Student: The target is TrbI, a Type-F conjugative transfer system protein from Enterobacterales, with this sequence: MLVLNAAIALLLIQWQTPVTVAFDMKGTVDQFMTQTAQHQLTQEQSDALTLRFTTALDASLKDYQHRHDALILVAPSVVSGVKDITADIQRDVARQMRADKDAR

The starting design is an 83-residue minibinder: GEKKKKKKKEKRKSAIFFLKSLIKILKKKYPNSKIARAAVEIAESLIESDDDNFEELKYLLYFLIFLLIDNDRGVVFYFFFFA

Predicted structure:
Amino acid sequence: MLVLNAAIALLLIQWQTPVTVAFDMKGTVDQFMTQTAQHQLTQEQSDALTLRFTTALDASLKDYQHRHDALILVAPSVVSGVKDITADIQRDVARQMRADKDAR
Amino acid sequence: GEKKKKKKKEKRKSAIFFLKSLIKILKKKYPNSKIARAAVEIAESLIESDDDNFEELKYLLYFLIFLLIDNDRGVVFYFFFFA
């Protein structure tokens, strides 16, 4: 009985382990900085765009975490054997930033 | 060359605008965070410096963004990989 209970507990713990995925924050931020540098923005324009970017990034990461019960690793490079969500997050951020621009 | 030097200066100027924007957001969102305040003070010191400190500015950009997005859930593995 004790060994069976321990085996059941280990199985339940493993079933509750969140999915681990990777996100390249450095590369995402670098891409944003490069794109904005091309437009020679004023400080006020930079303030608005930065708020939109960080809000969209935060929302996209939290939404992914909640939808998939995921543990997101912020890594500088792709880790083999771990799903890389960078493209999905960047696409979602771009979608949000386009929607906000059109509303304004 | 001179093109490389000019692009470096434009990247630094853009990074400073971005960093100043992050500072404003952090001061509003986390006014009582000691870690955020310390990071902001370091960032303001680097902005005021005339030194070629672009890489240091970028490191602080990543750290300030990290503070903005990770505060609620402890999704914080990794950040030390940049240190």

How does it sit?

Tutor: Every structure and outcome here comes from prediction, with no binding measured. On binder helix 1, F18 rests against target F32, M33, T50 and F53, S21 hydrogen-bonds to target Q43 and D47, and K24 forms a salt bridge with that aspartate. On helix 3, Y62 hydrogen-bonds to target D30, while L61, I65, L68 and I69 supply nonpolar contacts. Further along the binder, strand residue V75 touches target I72.

Student: The first trial is I25Y, replacing a helix 1 isoleucine that lies against target T50 and L51. What happens?

Tutor: It is predicted to bind worse, so the start remains the incumbent, our best design so far. The tyrosine hydrogen-bonds to the backbone of target D47 but leaves T50, and binder F17, F18 and K24 each lose some packing. The larger ring probably disturbs how the helix sits.

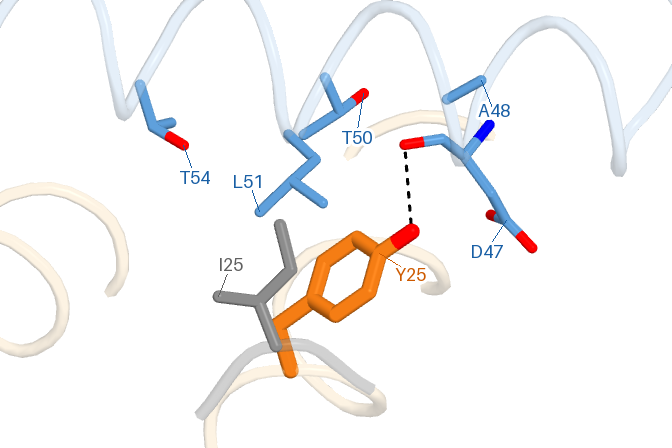
The I25Y site, with the old side chain gray, the new one orange, and target D47, T50 and L51 blue. In every panel, a dashed line is a polar contact in that particular model; a bond that most other predictions lack is treated as absent in the text.

Student: What about S14L, where the helix 1 serine touches target A37?

Tutor: The change is predicted to be harmless but no help, so it is not kept. Leucine also reaches target M33, while binder F18 trades target T50 and F53 for T36. The gains and losses may cancel.

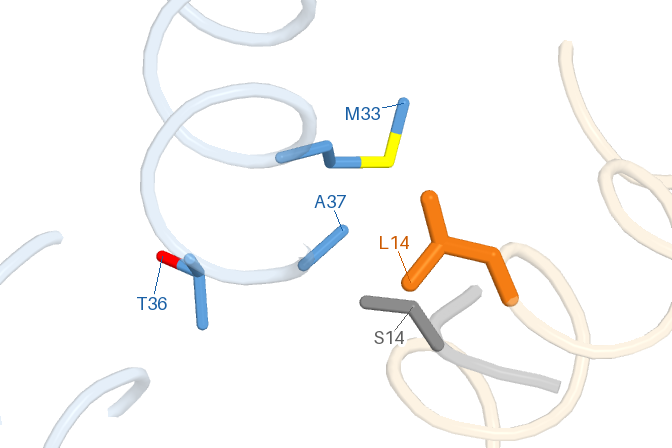
S14L beside target M33, T36 and A37.

Student: And F81L, at a loop position with no lasting target contact?

Tutor: It matches the incumbent in silico and is set aside. Leucine finds no steady partner either, which likely explains the indifference.

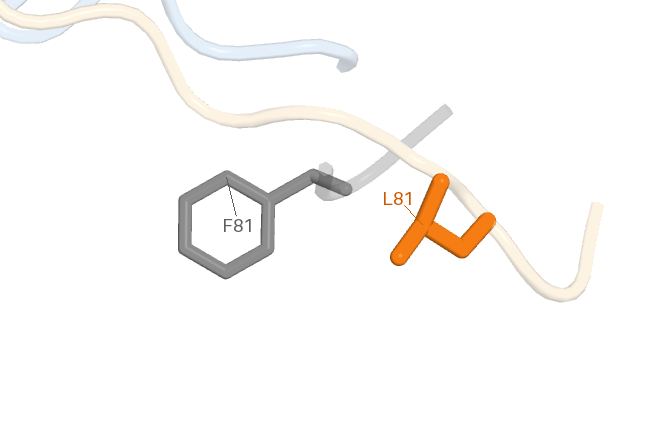
F81L, with the old binder overlaid on the new pose and no target residue near enough to draw.

Student: G74M adds a side chain to the binder's strand, where glycine has no consistent contact. How does it fare?

Tutor: It outperforms the start in silico and becomes the incumbent. Methionine settles against target L61 and V74. Nearby, binder N71 and the R73 backbone gain hydrogen bonds to target Q65, and R73 forms a salt bridge with target D69. Covering a nonpolar patch while replacing a flexible glycine plausibly steadies this whole segment.

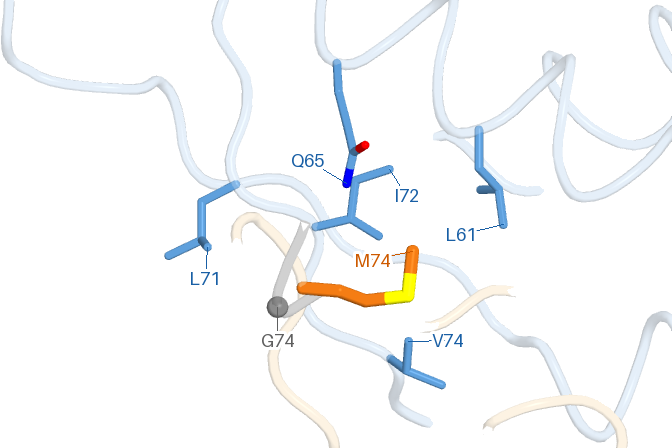
G74M near target L61, Q65 and V74, with the old binder overlaid on the new pose.

Student: Next is A15L/V76F/F81V. In the incumbent, A15 on helix 1 grazes target M33, strand residue V76 touches target V74, and F81 now meets target M25.

Tutor: This is predicted to bind far worse and is dropped. L15 engages target M33, but F76 and V81 have no steady partners. Despite new salt bridges elsewhere, binder L22, L61 and I65 lose packing. That suggests a shifted fit, though no single change can be blamed.

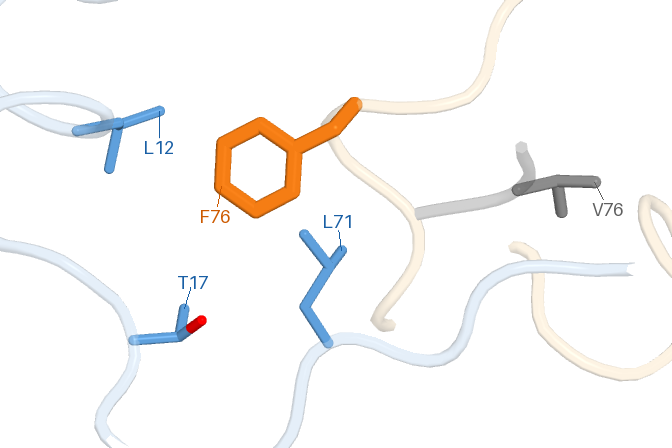
V76F with target L12, T17 and L71, the old binder superimposed on the new pose.

Student: How about F17Y/L22T/R73W? On helix 1, F17 lies along target L41, T42 and Q43, and L22 touches target T50. Loop residue R73 bonds with target Q65, D69 and I72.

Tutor: The combination underperforms in silico, and the incumbent stays. Y17 preserves the old contacts, but T22 hardly reaches target T50. W73 swaps polar bonds for packing, and binder V75 loses the backbone hydrogen bonds it makes to target I72 and V74 in the incumbent. Either the loosened strand or the thinner helix contact could be responsible.

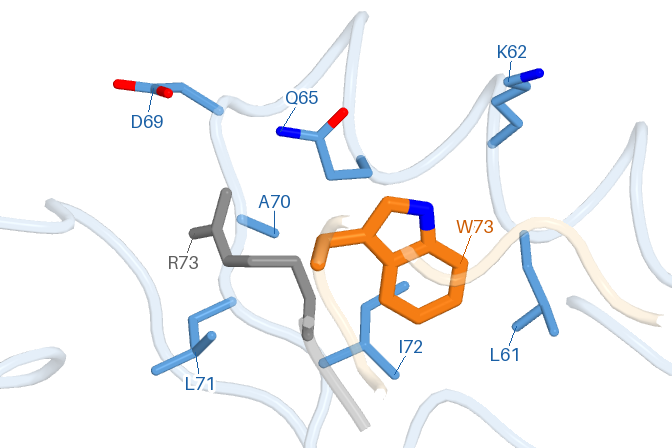
R73W among target L61, Q65, D69 and I72.

Student: F17Y/I69K/V75M repeats that tyrosine. I69 on helix 3 touches target L57, D58 and L61, and the V75 side chain meets target L71 and L73.

Tutor: Together they are predicted to be harmful and are discarded. M75 keeps the strand contacts, Y17 loses target L41, and K69 retains only target L61. Lysine may suit that partly nonpolar patch poorly, but its effect is not isolated.

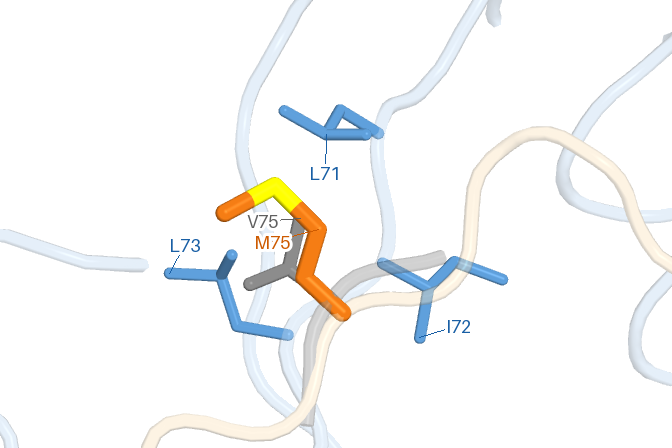
V75M alongside target L71, I72 and L73.

Student: What of F17K/I25L/I69T? It replaces the ring beside target L41 to Q43 and the isoleucines on target T50 and L51 and on L57, D58 and L61.

Tutor: Predicted binding is about the same, so nothing carries forward. K17 hydrogen-bonds to the backbone of target L41, and L25 keeps the old partners. T69 loses target L61, and binder M74 loses target V74. The new bond may offset the reduced packing.

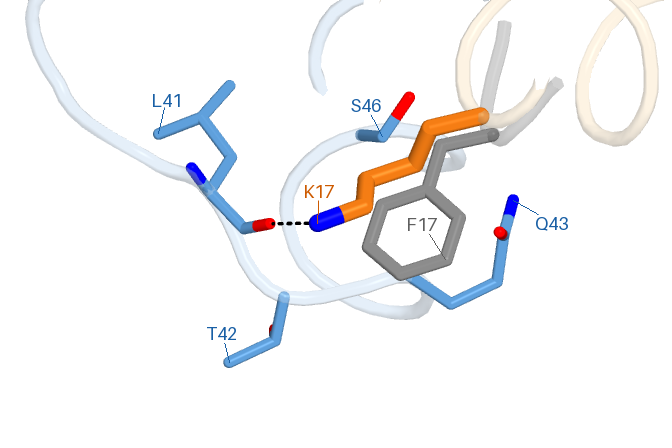
F17K beside target L41, T42, Q43 and S46.

Student: Then comes F17H/S21Q/F66Y. Besides replacing the same ring, it alters S21, hydrogen-bonded to target Q43, S46 and D47, and helix 3 residue F66, which touches target M25.

Tutor: It underperforms by a wide margin in silico and is rejected. The binder cannot be placed reliably, so there are no new contacts to interpret. Glutamine might crowd the snug site that serine occupies, but that is conjecture.

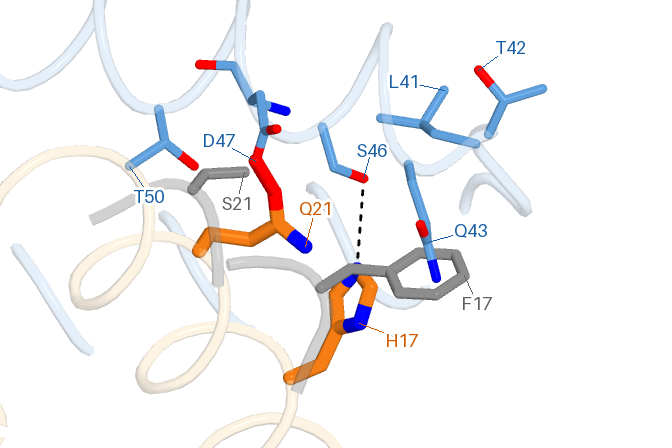
S21Q and F17H with target L41, Q43, S46, D47 and T50.

Student: F17K/I69T/Y78N revisits the ring by target L41 and the isoleucine by target L57. Loop residue Y78 has no steady contact in the incumbent. What is the result?

Tutor: This set is predicted to bind better and becomes the incumbent. K17 hydrogen-bonds to the backbone of target L41, and its own backbone bonds to target Q43 and S46. T69 keeps target L57, D58 and L61, while N78 has no regular partner. The polar bonds may help, yet F17K/I69T gives no gain alongside I25L, so the credit stays with the combination.

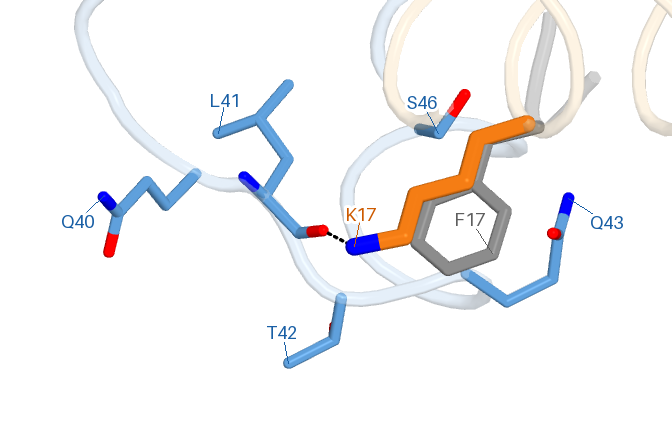
F17K near target Q40, L41, Q43 and S46.

Student: V75I enlarges the strand valine that touches target L71 and L73. Does that matter?

Tutor: It is predicted to be harmless, without earning a place. Isoleucine keeps the same packing and the backbone pairing with target I72 and V74, probably because both branched side chains suit a strand.

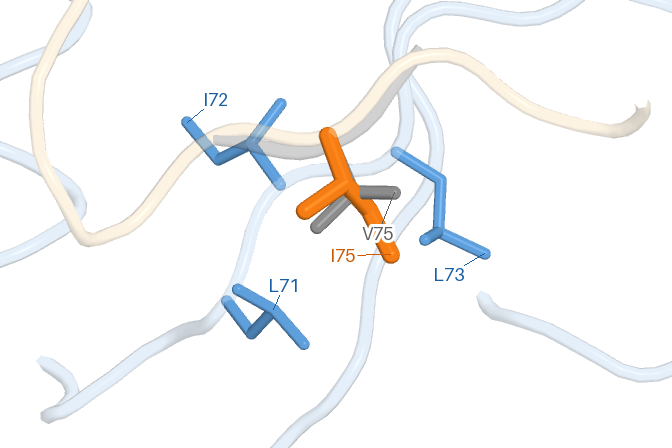
V75I against target L71, I72 and L73.

Student: Consider Y62W/R73V/F77L. Y62 meets target K26, V29 and D30, and R73 bonds to target Q65, D69 and I72. Strand residue F77 touches target L73, A75 and V79 and pairs with the backbone of V74.

Tutor: These changes are predicted to be very harmful, and none is kept. W62 lacks the hydrogen bond to target D30, V73 merely rests against target Q65, and L77 has no stable contact. Weakening the helix and strand attachments together may explain the size of the loss.

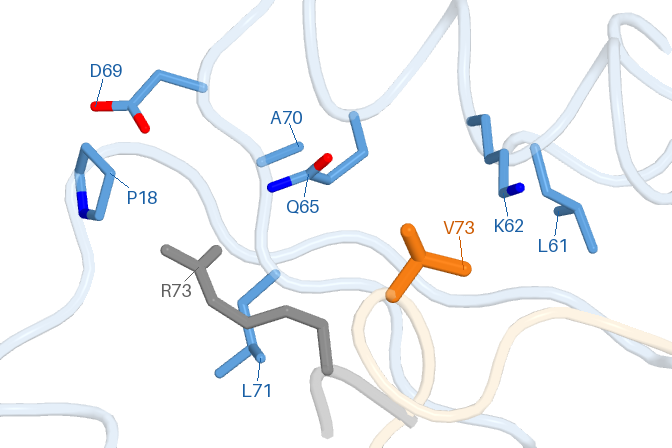
R73V near target Q65, D69, A70 and L71.

Student: What does V76A do? That strand valine now only brushes target V74.

Tutor: The design is level with the incumbent in silico, so valine stays. Alanine brushes the same residue, suggesting that this side chain contributes little.

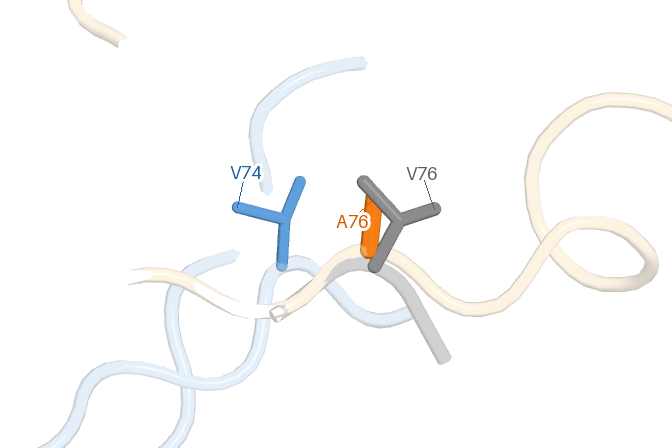
V76A next to target V74.

Student: In I65T/V75I/F77V, helix 3 residue I65 starts against target M25 and V29, V75 against target L71 and L73, and F77 against target L73, A75 and V79.

Tutor: The set is predicted to be helpful and gives a new incumbent. T65 and I75 keep their predecessors' partners. V77 packs only against target L73 but preserves the backbone pairing. With some packing lost, the contacts do not explain the gain. V75I alone is neutral, so the other changes probably matter, perhaps through valine's preference for strands.

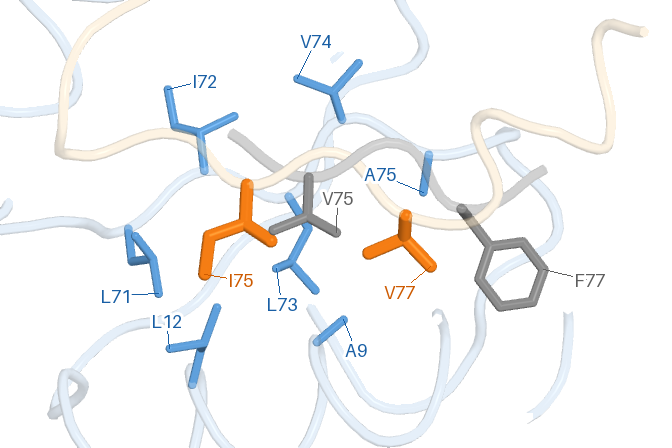
V75I and F77V along target L71, I72, L73, V74 and A75.

Student: How does L22A fare, at the helix 1 leucine on target T50?

Tutor: Binding is predicted to be worse, so leucine remains. Alanine scarcely reaches that threonine. As this change stands alone, it suggests that leucine's bulk is useful, for covering the target or supporting the binder's own fold.

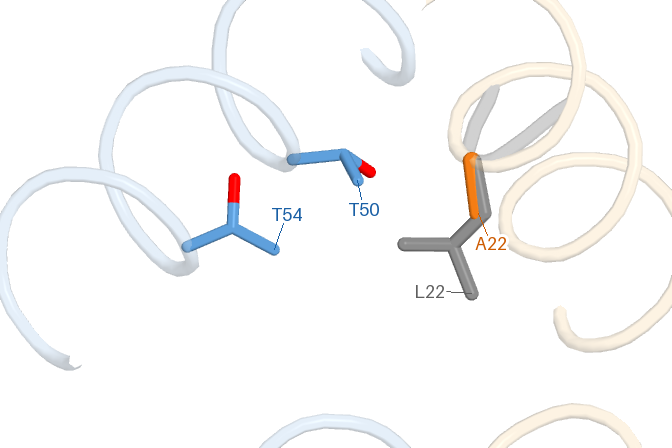
L22A facing target T50 and T54.

Student: And A15R/L22S/F80R? A15 skims target M33, L22 rests on target T50, and loop residue F80 has no lasting contact.

Tutor: It underperforms in silico and is left behind. R15 lies against target M33, R80 stays unengaged, and S22 makes only glancing contact with target T50. That fits the results with alanine and threonine there, although the arginines may contribute.

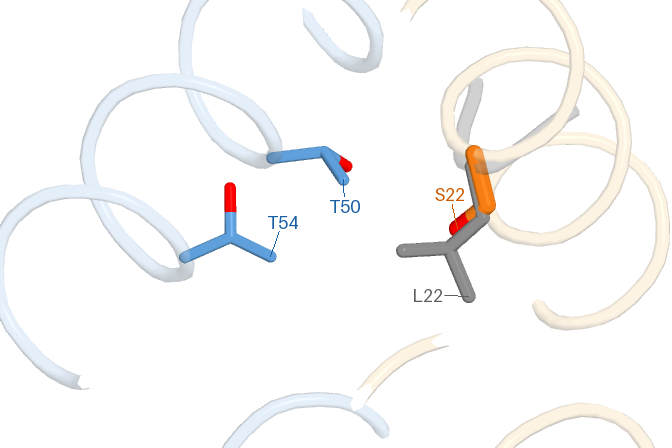
L22S facing target T50 and T54.

Student: R73K keeps the positive charge. The arginine has a salt bridge to target D69 and hydrogen bonds to target Q65, A70 and I72. What follows?

Tutor: The swap is predicted to be harmless, and the incumbent stands. Lysine gives up target D69 and A70, but its backbone still bonds to target Q65 and I72. Those backbone bonds seem to matter more than the salt bridge.

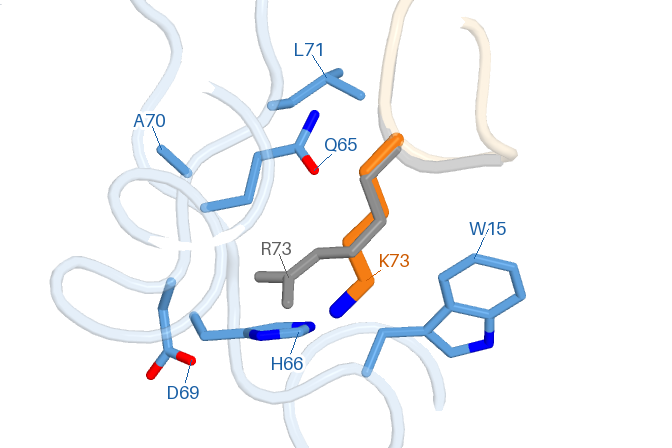
R73K near target Q65, H66, D69 and A70.

Student: What about E10L/M74S/N78Y? E10 on helix 1 grazes target Q40, M74 lies against target L61, and N78 now skims target P76.

Tutor: It is predicted to bind worse and is not adopted. L10 and Y78 make only faint contact. S74 loses target L61, while binder N71 and R73 lose their hydrogen bonds to target Q65, and the salt bridge to target D69 goes too. This roughly reverses G74M, making the serine a likely cause, though it is not isolated.

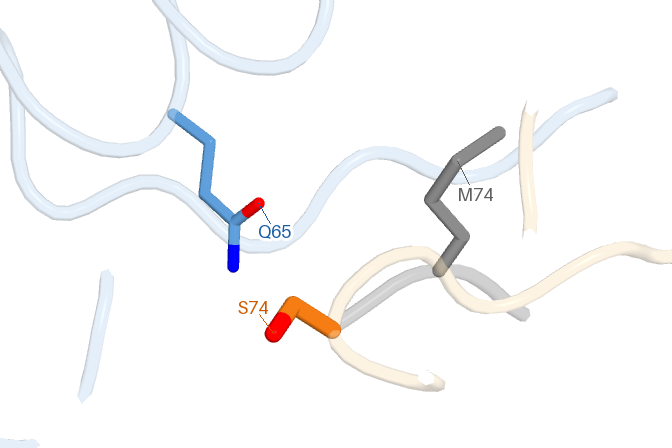
M74S near target Q65, with the old binder overlaid on the new pose.

Student: Which design is best overall?

Tutor: The incumbent carrying F17K/I65T/I69T/G74M/V75I/F77V/Y78N. It is predicted to bind far better than the start, with a confidently modelled interface. Its sequence is: GEKKKKKKKEKRKSAIKFLKSLIKILKKKYPNSKIARAAVEIAESLIESDDDNFEELKYLLYFLTFLLTDNDRMIVVNFFFFA

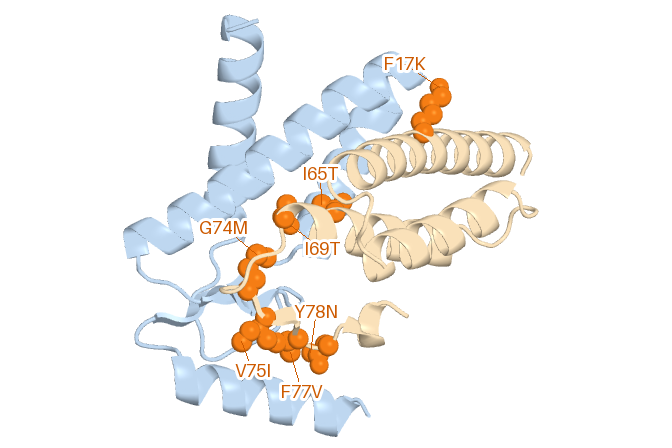
The whole final complex, with the target pale blue, the binder pale orange, and side chains that differ from the start as orange spheres.

Student: So what does this target want from a binder?

Tutor: The predictions favor helices resting on its helical surface and a strand paired with its own. On binder helix 1, they favor leucine over smaller residues at 22, and isoleucine over tyrosine at 25, both by target T50. Binder F18 supplies aromatic packing, S21 a compact hydrogen-bonding group, and Y62 a bond to target D30, though none is changed alone. Lysine at binder position 17 and threonines at 65 and 69 work in combination.

The clearest gain is a nonpolar side chain, methionine, at binder position 74 against target L61. Around it, the predictions favor backbone hydrogen bonds from binder 73, 75 and 77 to target I72 and V74, with arginine or lysine at 73 and branched nonpolar residues at 75 and 77. They disfavor combinations that break this pairing, remove the methionine, or add contacts at the cost of established helix packing.